# Substitutions in a nanobody designed against PqqD

The target is coenzyme PQQ synthesis protein D (PqqD) from Actinomycetes.

Target sequence: MDAHALATTYRVPSNIAWIDGADFGMREELYLTALPSGQTVLLEDTGRLIWLVAMEGGEVLERVAEVVGLPLAAIESDVTRFLAEVTTRGLLAGSLTLPRSD

Starting nanobody, numbered sequentially along the chain: QVQLVETGGGLVQAGGSLRLSCVASGGTSSIVAMGWFRQAPGKERDFVAGIYISFGRIYYQDSVKGRFTISRDNAKNTVYLQMNSLKPEDTAVYYCKADTRPVKDVDNDYGVWGRGTLVTVSS

The two are predicted to dock like this:
């Protein structure tokens, strides 16, 4: 059974600091810094969008599809690939939850 | 490895048009975005236009909006830059770039660059 058949929820690990340039009237670029190493990554466009949606909780695929106005099938592989990379790098932490009954 | 080859540069008079092409080959399934940058003599390499593959979102530098159009042929892994109403200040070496990672380290650009194609716009 594919573990992705369960709903995955995400949170920002406590060691990750982040700044979104949009909050300061700057380019829509999200900078994430892992502490204590100080390693910093940049998320822009789709990566920024997916990360911001994921950290808010809920169903990431459905919410991203709604925001960009595309069918789930059109975005699923890229969202899944992105989420896999950021969780592997410790920029988000995922946990499995049972699917919602709604 | 992804490799990029640009074509279509040349000499054109102000007000003229050129169409640049960038053909990607090798591990192209890993490409998340493609775009064009340019570097004029004595200046830094500047963003011109880009397209994000899955979501189809397109971005332009303000100075080229309405004059340049980026497009992509998915079947051929080719990105085009149609440049209309060219001005002398558009003179530059135009580089194609492909981003192959969704997460970028700020101190290391993992993108792949073409060798560039020269565009000269005479007044």
């Amino acid at each position: 059974m594919d573990a992705h058949a369960l709903a995955t929820t995400y949170r920002v690990p406590s060691n990750i600091a982040w700044i979104d340039g949009a909050d300061f009237g700057m380019r829509e670029e999200l900078y994430l810094t892992a502490l204590p190493s100080g390693q910093t990554v940049l998320l822009e466009d789709t990566g920024r969008l997916i990360w911001l949606v994921a950290m808010e909780g809920g169903e990431v695929l459905e919410r991203v599809a709604e925001v960009v106005g595309l069918p789930l099938a059109a975005i699923e592989s890229d969202v899944t690939r992105f989420l896999a990379e950021v969780t592997t790098r410790g920029l988000l932490a995922g946990s499995l939850t049972l699917p919602r009954s709604d | 490895q992804v490799q990029l080859v640009e074509t279509g540069g040349g000499l054109v008079q102000a007000g003229g048009s050129l169409r640049l092409s960038c053909v990607a080959s090798g591990g192209t399934s890993s490409i998340v975005a493609m775009g064009w940058f340019r570097q004029a003599p004595g200046k830094e390499r500047d963003f011109v236009a880009g397209i994000y593959i899955s979501f189809g979102r397109i971005y332009y530098q303000d100075s080229v909006k309405g004059r340049f159009t980026i497009s992509r042929d998915n079947a051929k892994n080719t990105v085009y830059l149609q440049m209309n109403s060219l001005k002398p200040e558009d003179t530059a070496v135009y580089y194609c770039k492909a981003d192959t990672r969704p997460v970028k380290d700020v101190d290391n650009d993992y993108g792949v660059w073409g060798r560039g194609t020269l565009v000269t716009v005479s007044s």

All structures and outcomes here come from computation, not from experiment.

## Variant 1: V32G, R57Q, D105T

The nanobody's Val32, in CDR1, grazes the target's Arg81. Arg57, in CDR2, forms a salt bridge with the target's Asp45, while Asp105, in CDR3, pairs with its Arg89 and hydrogen-bonds to its Gln39.

Predicted binding is weaker than for the starting design, which remains the running best. No reliable pose emerges. Neutral glutamine and threonine cannot form salt bridges, a plausible cause.

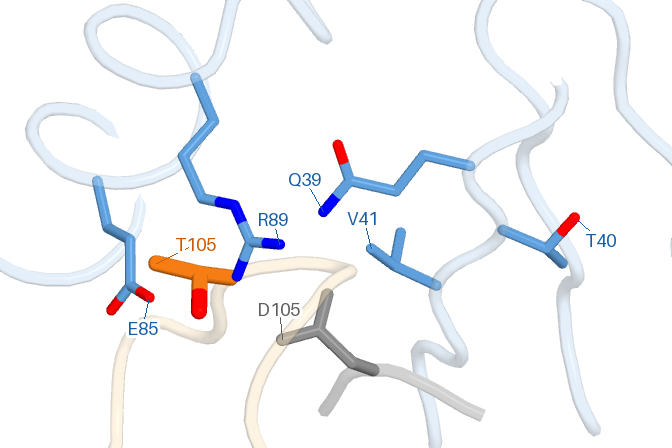
D105T overlaid on the earlier pose near the target's Gln39 and Arg89, with the old side chain gray, the new one orange and target residues blue. Each close-up shows one of several predicted models, with close polar atoms joined by dashes; the text goes by what most predictions agree on, which may be fewer bonds.

## Variant 2: S54K, Y59G, D105F

In CDR2, Ser54 hydrogen-bonds to the target's Asp78 and Tyr59 to its Asp45. Asp105 again gives up its charge.

This variant underperforms in silico and has no dependable pose. Glycine removes the ring that rested on Asp45, and phenylalanine cannot pair with Arg89; either may matter.

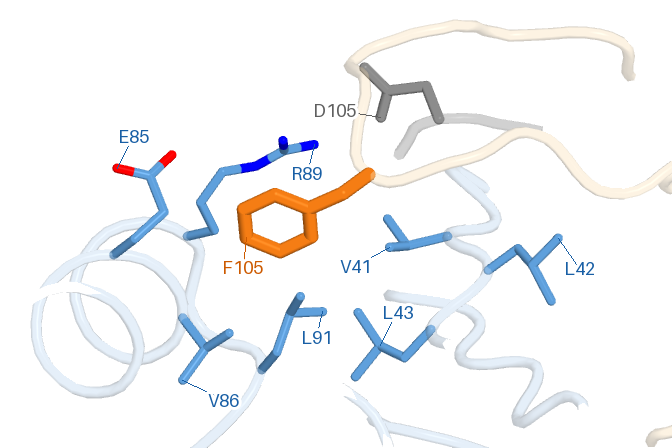
D105F with the target's Val41, Leu43, Glu85 and Arg89.

## Variant 3: S54N, F55I, R57H

Between Ser54 and Arg57, which engage the target's aspartates, Phe55 lies on a largely hydrophobic patch formed by the target's Thr46, Val64, Val68 and Ile75.

The combination comes out behind in the prediction, with its placement uncertain. Isoleucine may cover less of the patch, and mostly neutral histidine is a poor substitute for arginine's charge.

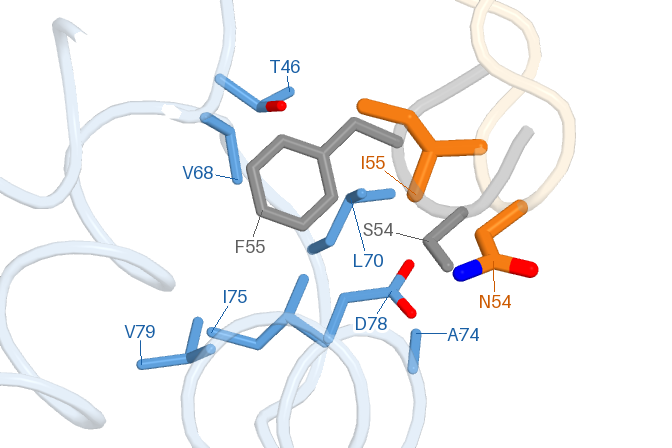
F55I and S54N overlaid on the earlier pose, with the target's Thr46, Val68, Ile75 and Asp78.

## Variant 4: V32L, Y59K, K104F

Val32 is peripheral, and Tyr59 sits on the target's Asp45. Lys104, in CDR3, bonds backbone to backbone with the target's Leu42 and forms a salt bridge with its Glu44.

Predicted binding is weaker, and the complex is unresolved. Phenylalanine cannot complement Glu44, while lysine at 59 may lack the shape to replace tyrosine despite its suitable charge.

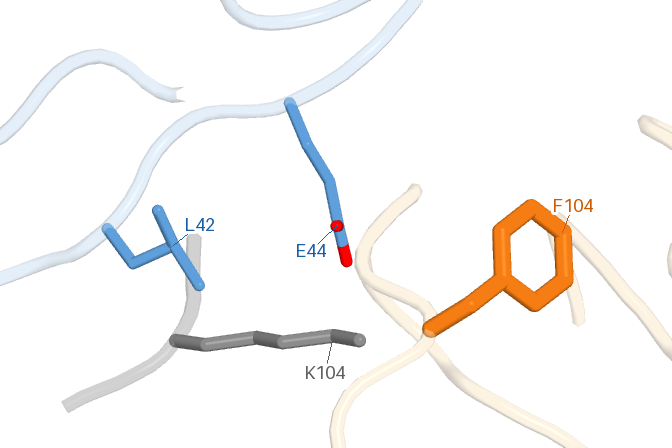
K104F overlaid on the earlier pose beside the target's Leu42 and Glu44.

## Variant 5: S54A, R57P, Y59F

All three positions face acidic target residues: Ser54 meets Asp78, while Arg57 and Tyr59 converge on Asp45.

The variant falls behind in the prediction, without a trustworthy pose. Asp45 probably suffers from losing both the arginine's charge and the tyrosine's hydroxyl, and proline may also distort CDR2.

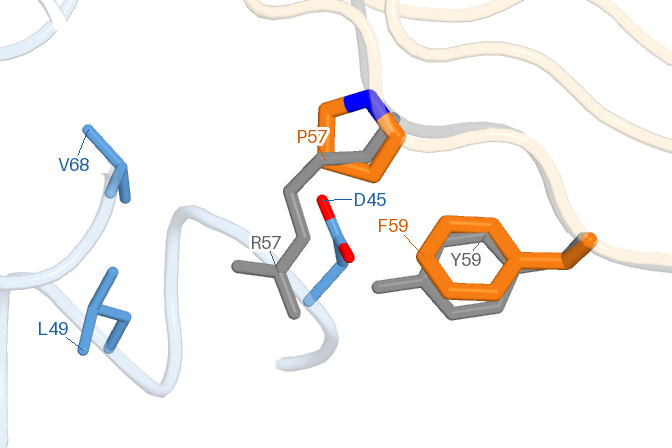
Y59F and R57P overlaid on the earlier pose near the target's Asp45, Leu49 and Val68.

## Variant 6: V32I, Y59V, D105T

Val32, at the edge of the interface, grows slightly. Tyr59 and Asp105, partners of the target's Asp45 and Arg89, become small branched residues.

In silico, the result underperforms and does not settle into a credible complex. Losing polar anchors in both CDR2 and CDR3 is a likely explanation.

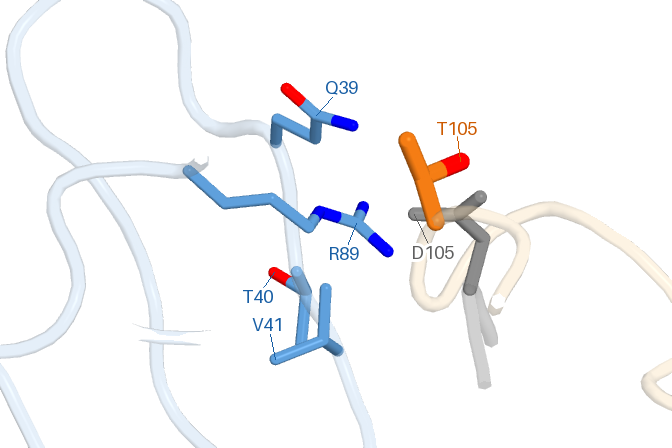
D105T overlaid on the earlier pose near the target's Gln39, Val41 and Arg89.

## Variant 7: F55P, R101Y, D105I

Phe55 covers the target's hydrophobic patch. In CDR3, Arg101 only brushes the target's Glu85, and Asp105 pairs with its Arg89.

Predicted binding is weaker, with no convincing pose. Proline offers far less packing surface than phenylalanine, and isoleucine is uncharged, so Tyr101 is hard to judge in their company.

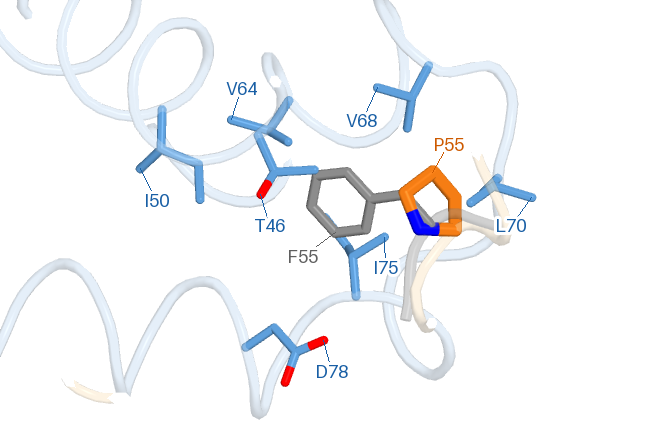
F55P overlaid on the earlier pose, with the target's Thr46, Val64, Val68 and Ile75.

## Variant 8: Y52K, R57Q, D105G

Tyr52 of CDR2 rests against the target's Asp45 alongside Arg57. Asp105, which meets the target's Gln39 and Arg89, loses its side chain.

The starting design stays ahead in the prediction, and the variant cannot be placed reliably. A lysine at 52 apparently does not make up for the lost ring and salt bridges.

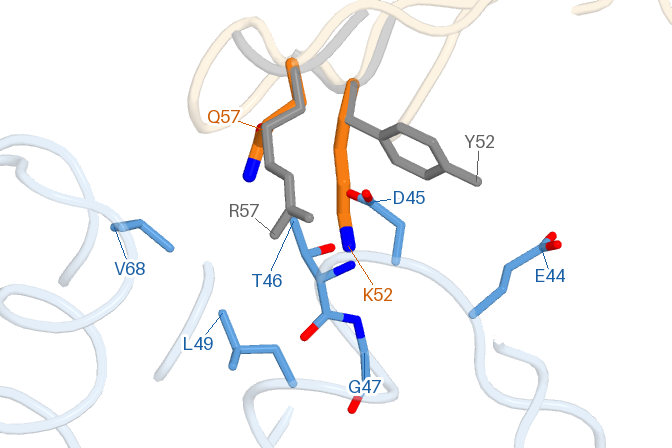
Y52K and R57Q overlaid on the earlier pose near the target's Glu44, Asp45 and Thr46.

## Variant 9: V32L, P102Y, N108D

Val32 lightly touches the target's Arg81. In CDR3, Pro102 packs against the target's Phe82 and Glu85, while Asn108 has no stable contact.

This variant outperforms the start in silico and becomes the running best, carrying all three substitutions forward. Tyr102 spreads across the target's Thr46, Asp78, Arg81 and Phe82, hydrogen-bonds to Asp78 and makes a backbone hydrogen bond with Glu85. The nanobody's Val103 trades the target's Phe82 for Leu91 and gains a backbone hydrogen bond with Glu85.

A ring tipped with a hydroxyl suits this mixed helical surface. Since Leu32 stays marginal and Asp108 makes no lasting contact, the tyrosine is the likeliest contributor, though it is not tested alone.

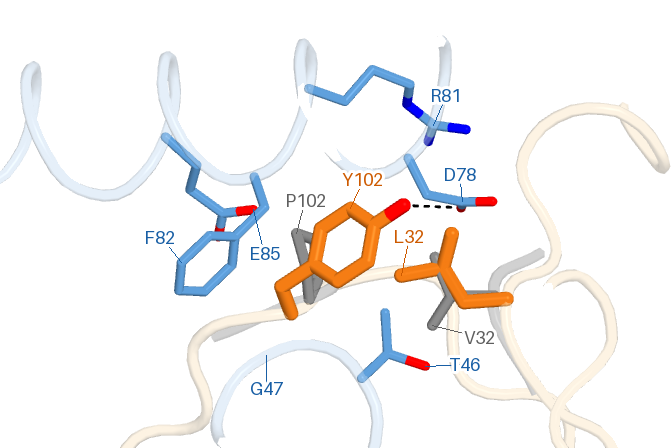
P102Y and V32L with the target's Thr46, Asp78, Arg81, Phe82 and Glu85.

## Variant 10: S29G, K104R, D105M

Ser29, in CDR1, skims the target's Arg81. Lys104 and Asp105 form salt bridges with the target's Glu44 and Arg89, respectively.

Predicted binding is weaker than for the running best. Gly29 gains a backbone hydrogen bond with Arg81 and Met105 leans on the target's Gln39, but both salt bridges disappear. Arg104 keeps only the backbone bond to the target's Leu42, suggesting that the right charge also needs the right geometry.

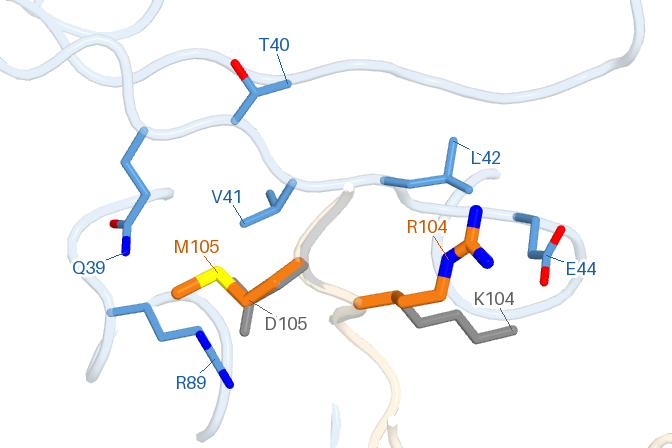
K104R and D105M with the target's Gln39, Leu42, Glu44 and Arg89.

## Variant 11: F55W, V103Q, D105Q

Phe55 now also reaches the target's Ile50 within the hydrophobic patch. Val103 nestles against the target's Val41, Leu43, Glu85 and Leu91, and Asp105 pairs with its Arg89.

The variant comes out far behind in the prediction, lacking a reliable pose. Tryptophan and Gln103 may both be too large for their sites, and Gln105 drops the charge.

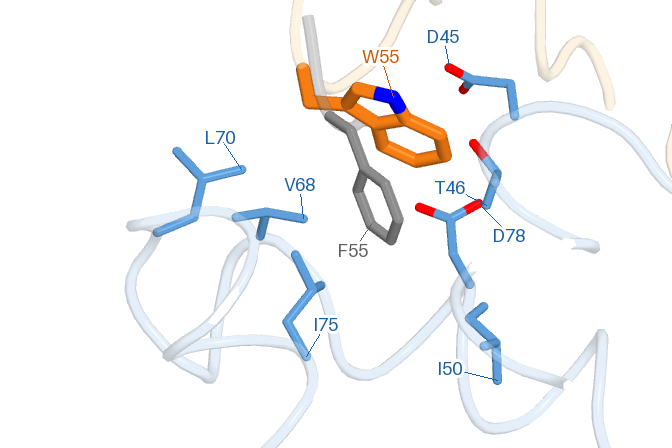
F55W overlaid on the earlier pose, with the target's Thr46, Ile50, Val68 and Ile75.

## Variant 12: L32D, F55L, V106Y

Leu32 grazes the target's Asp78 and Arg81, and Phe55 fills the hydrophobic patch. Val106, in CDR3, packs against the target's Tyr31, Thr40 and Val41 and bonds to the backbone of Thr40.

The running best outperforms this variant in silico. Leu55 retains the target's Thr46 and Val68 but loses Ile50, Val64 and Ile75. Tyr106 keeps the backbone bond but loses Val41, and Asp32 has no lasting contact. Thinner hydrophobic packing is the probable cost.

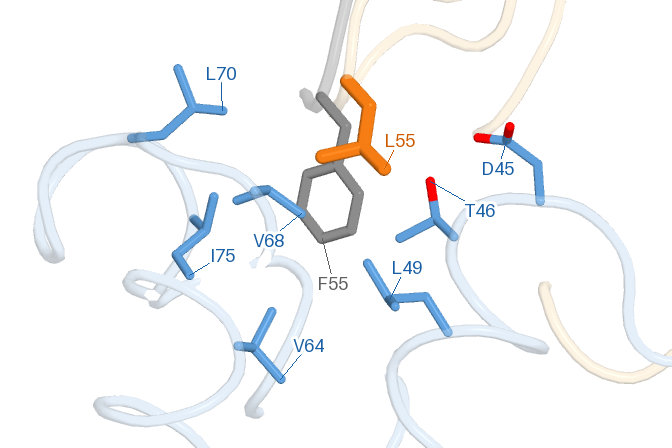
F55L with the target's Thr46, Val64, Val68 and Ile75.

## Variant 13: S30N, R57L, K104R

Ser30, in CDR1, makes slight contact with the target's Arg81. Arg57 and Lys104 pair with its neighboring acids, Asp45 and Glu44.

Predicted binding is much weaker, and no pose is dependable. Leucine cannot form a salt bridge, and Arg104 did not form one in variant 10, so both acids may go without a charged partner.

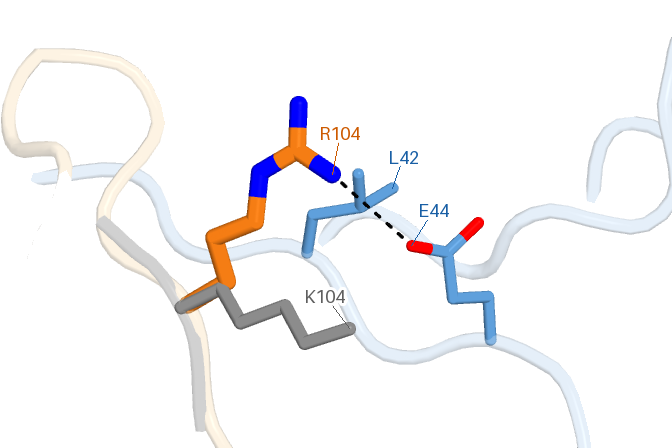
K104R beside the target's Leu42 and Glu44.

## Variant 14: S54G, V103T, Y110N

Ser54 hydrogen-bonds to the target's Asp78. Val103 sits against the target's Val41, Leu43, Glu85 and Leu91, while Tyr110, in CDR3, has no stable contact.

This combination comes out far ahead in the prediction, and all three substitutions enter the running best. Thr103 still packs against Val41 and Leu43 and adds hydrogen bonds to the target's Glu85 and Arg89. Threonine has roughly valine's shape plus a hydroxyl, which plausibly suits a site where hydrophobic and charged residues meet.

Gly54 only brushes Asp78, so the serine's bond appears dispensable. Phe55 now packs against Asp78, and Arg57 gains a salt bridge with the target's Glu28 and a backbone hydrogen bond with its Asp45. Tyr102 loses its hold on the Asp78 side chain, and Val106 loses the target's Val41. Asn110 makes no steady contact, so any effect it has is unexplained, and no single substitution can claim the gain.

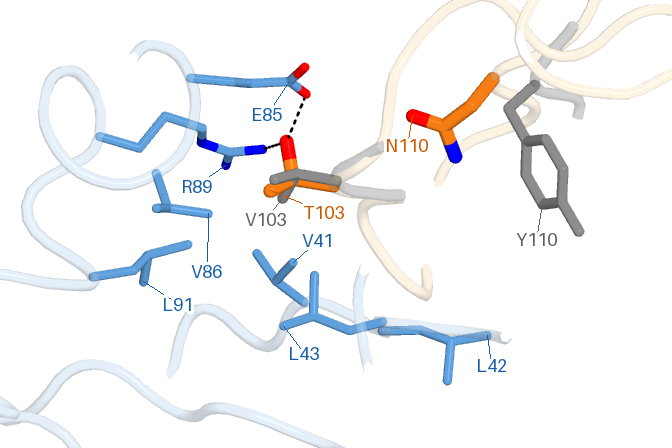
V103T and Y110N with the target's Val41, Leu43, Glu85 and Arg89.

## Variant 15: S30L, I31A, G54F

In CDR1, Ser30 makes a backbone hydrogen bond with the target's Arg81, which Ile31 grazes. Gly54 lies close to the target's Asp78.

The variant underperforms by a wide margin in silico. The pose shifts, and none of the new residues holds a steady contact. Leu32 loses Arg81, and Phe55 slips off the target's Ile50 and Val64. A bulky ring at 54 may push CDR2 away, although the CDR1 changes could contribute.

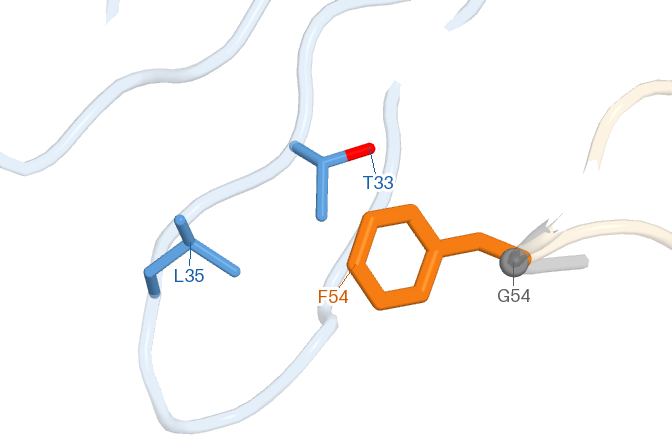
G54F with the earlier binder overlaid on the new pose, near the target's Thr33 and Leu35.

## Variant 16: T103K, D105Y, V106M

Thr103 hydrogen-bonds to the target's Glu85 and Arg89, Asp105 engages its Gln39 and Arg89, and Val106 lies along its Tyr31 and Thr40.

Predicted binding is far weaker, with no credible pose. Lysine brings a long, positive side chain toward Arg89 just as the complementary aspartate disappears, which probably destabilizes this stretch of CDR3.

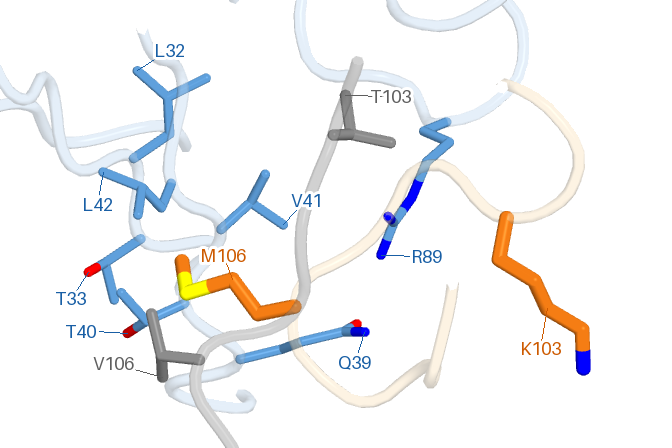
T103K and V106M overlaid on the earlier pose near the target's Thr40, Val41 and Arg89.

## What PqqD wants from a binder

Variant 14 is the overall best, carrying V32L, S54G, P102Y, V103T, N108D and Y110N. Its predicted binding is much stronger than the starting design's, and its modelled interface is moderately confident.

Final sequence: QVQLVETGGGLVQAGGSLRLSCVASGGTSSILAMGWFRQAPGKERDFVAGIYIGFGRIYYQDSVKGRFTISRDNAKNTVYLQMNSLKPEDTAVYYCKADTRYTKDVDDDNGVWGRGTLVTVSS

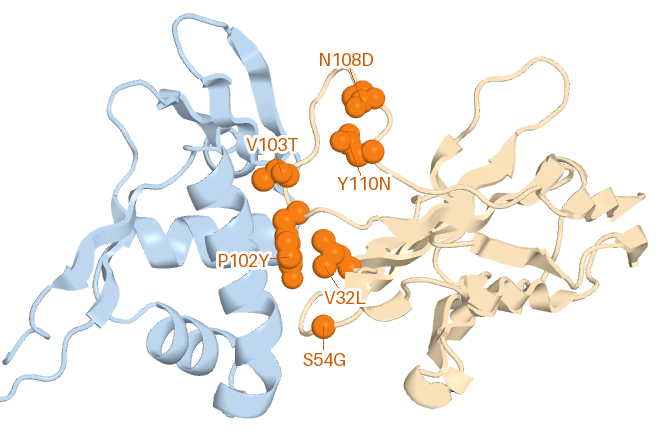
The final complex, with the target pale blue, the binder pale orange and side chains that differ from the start shown as orange spheres.

Because substitutions always come in groups, preferences at single positions are inferences. In CDR2, the predictions favor phenylalanine at 55 on the target's Val64, Val68 and Ile75 patch, with tiny glycine beside it at 54. They also favor Tyr52, Arg57 and Tyr59 clustered around the target's Asp45.

In CDR3, they favor tyrosine at 102 against the target's Arg81 and Phe82, and compact, hydrogen-bonding threonine at 103 by its Glu85 and Arg89. Lys104 and Asp105 complement the target's Glu44 and Arg89, while the backbones of Lys104 and Val106 pair with the target strand at Leu42 and Thr40.

The predictions argue against bulk at 54, long side chains at 103, and replacing the ring at 55 or 59. Above all, they favor keeping the salt bridges: every variant that replaces Arg57, Lys104 or Asp105 comes out behind, even when lysine merely becomes arginine alongside other changes.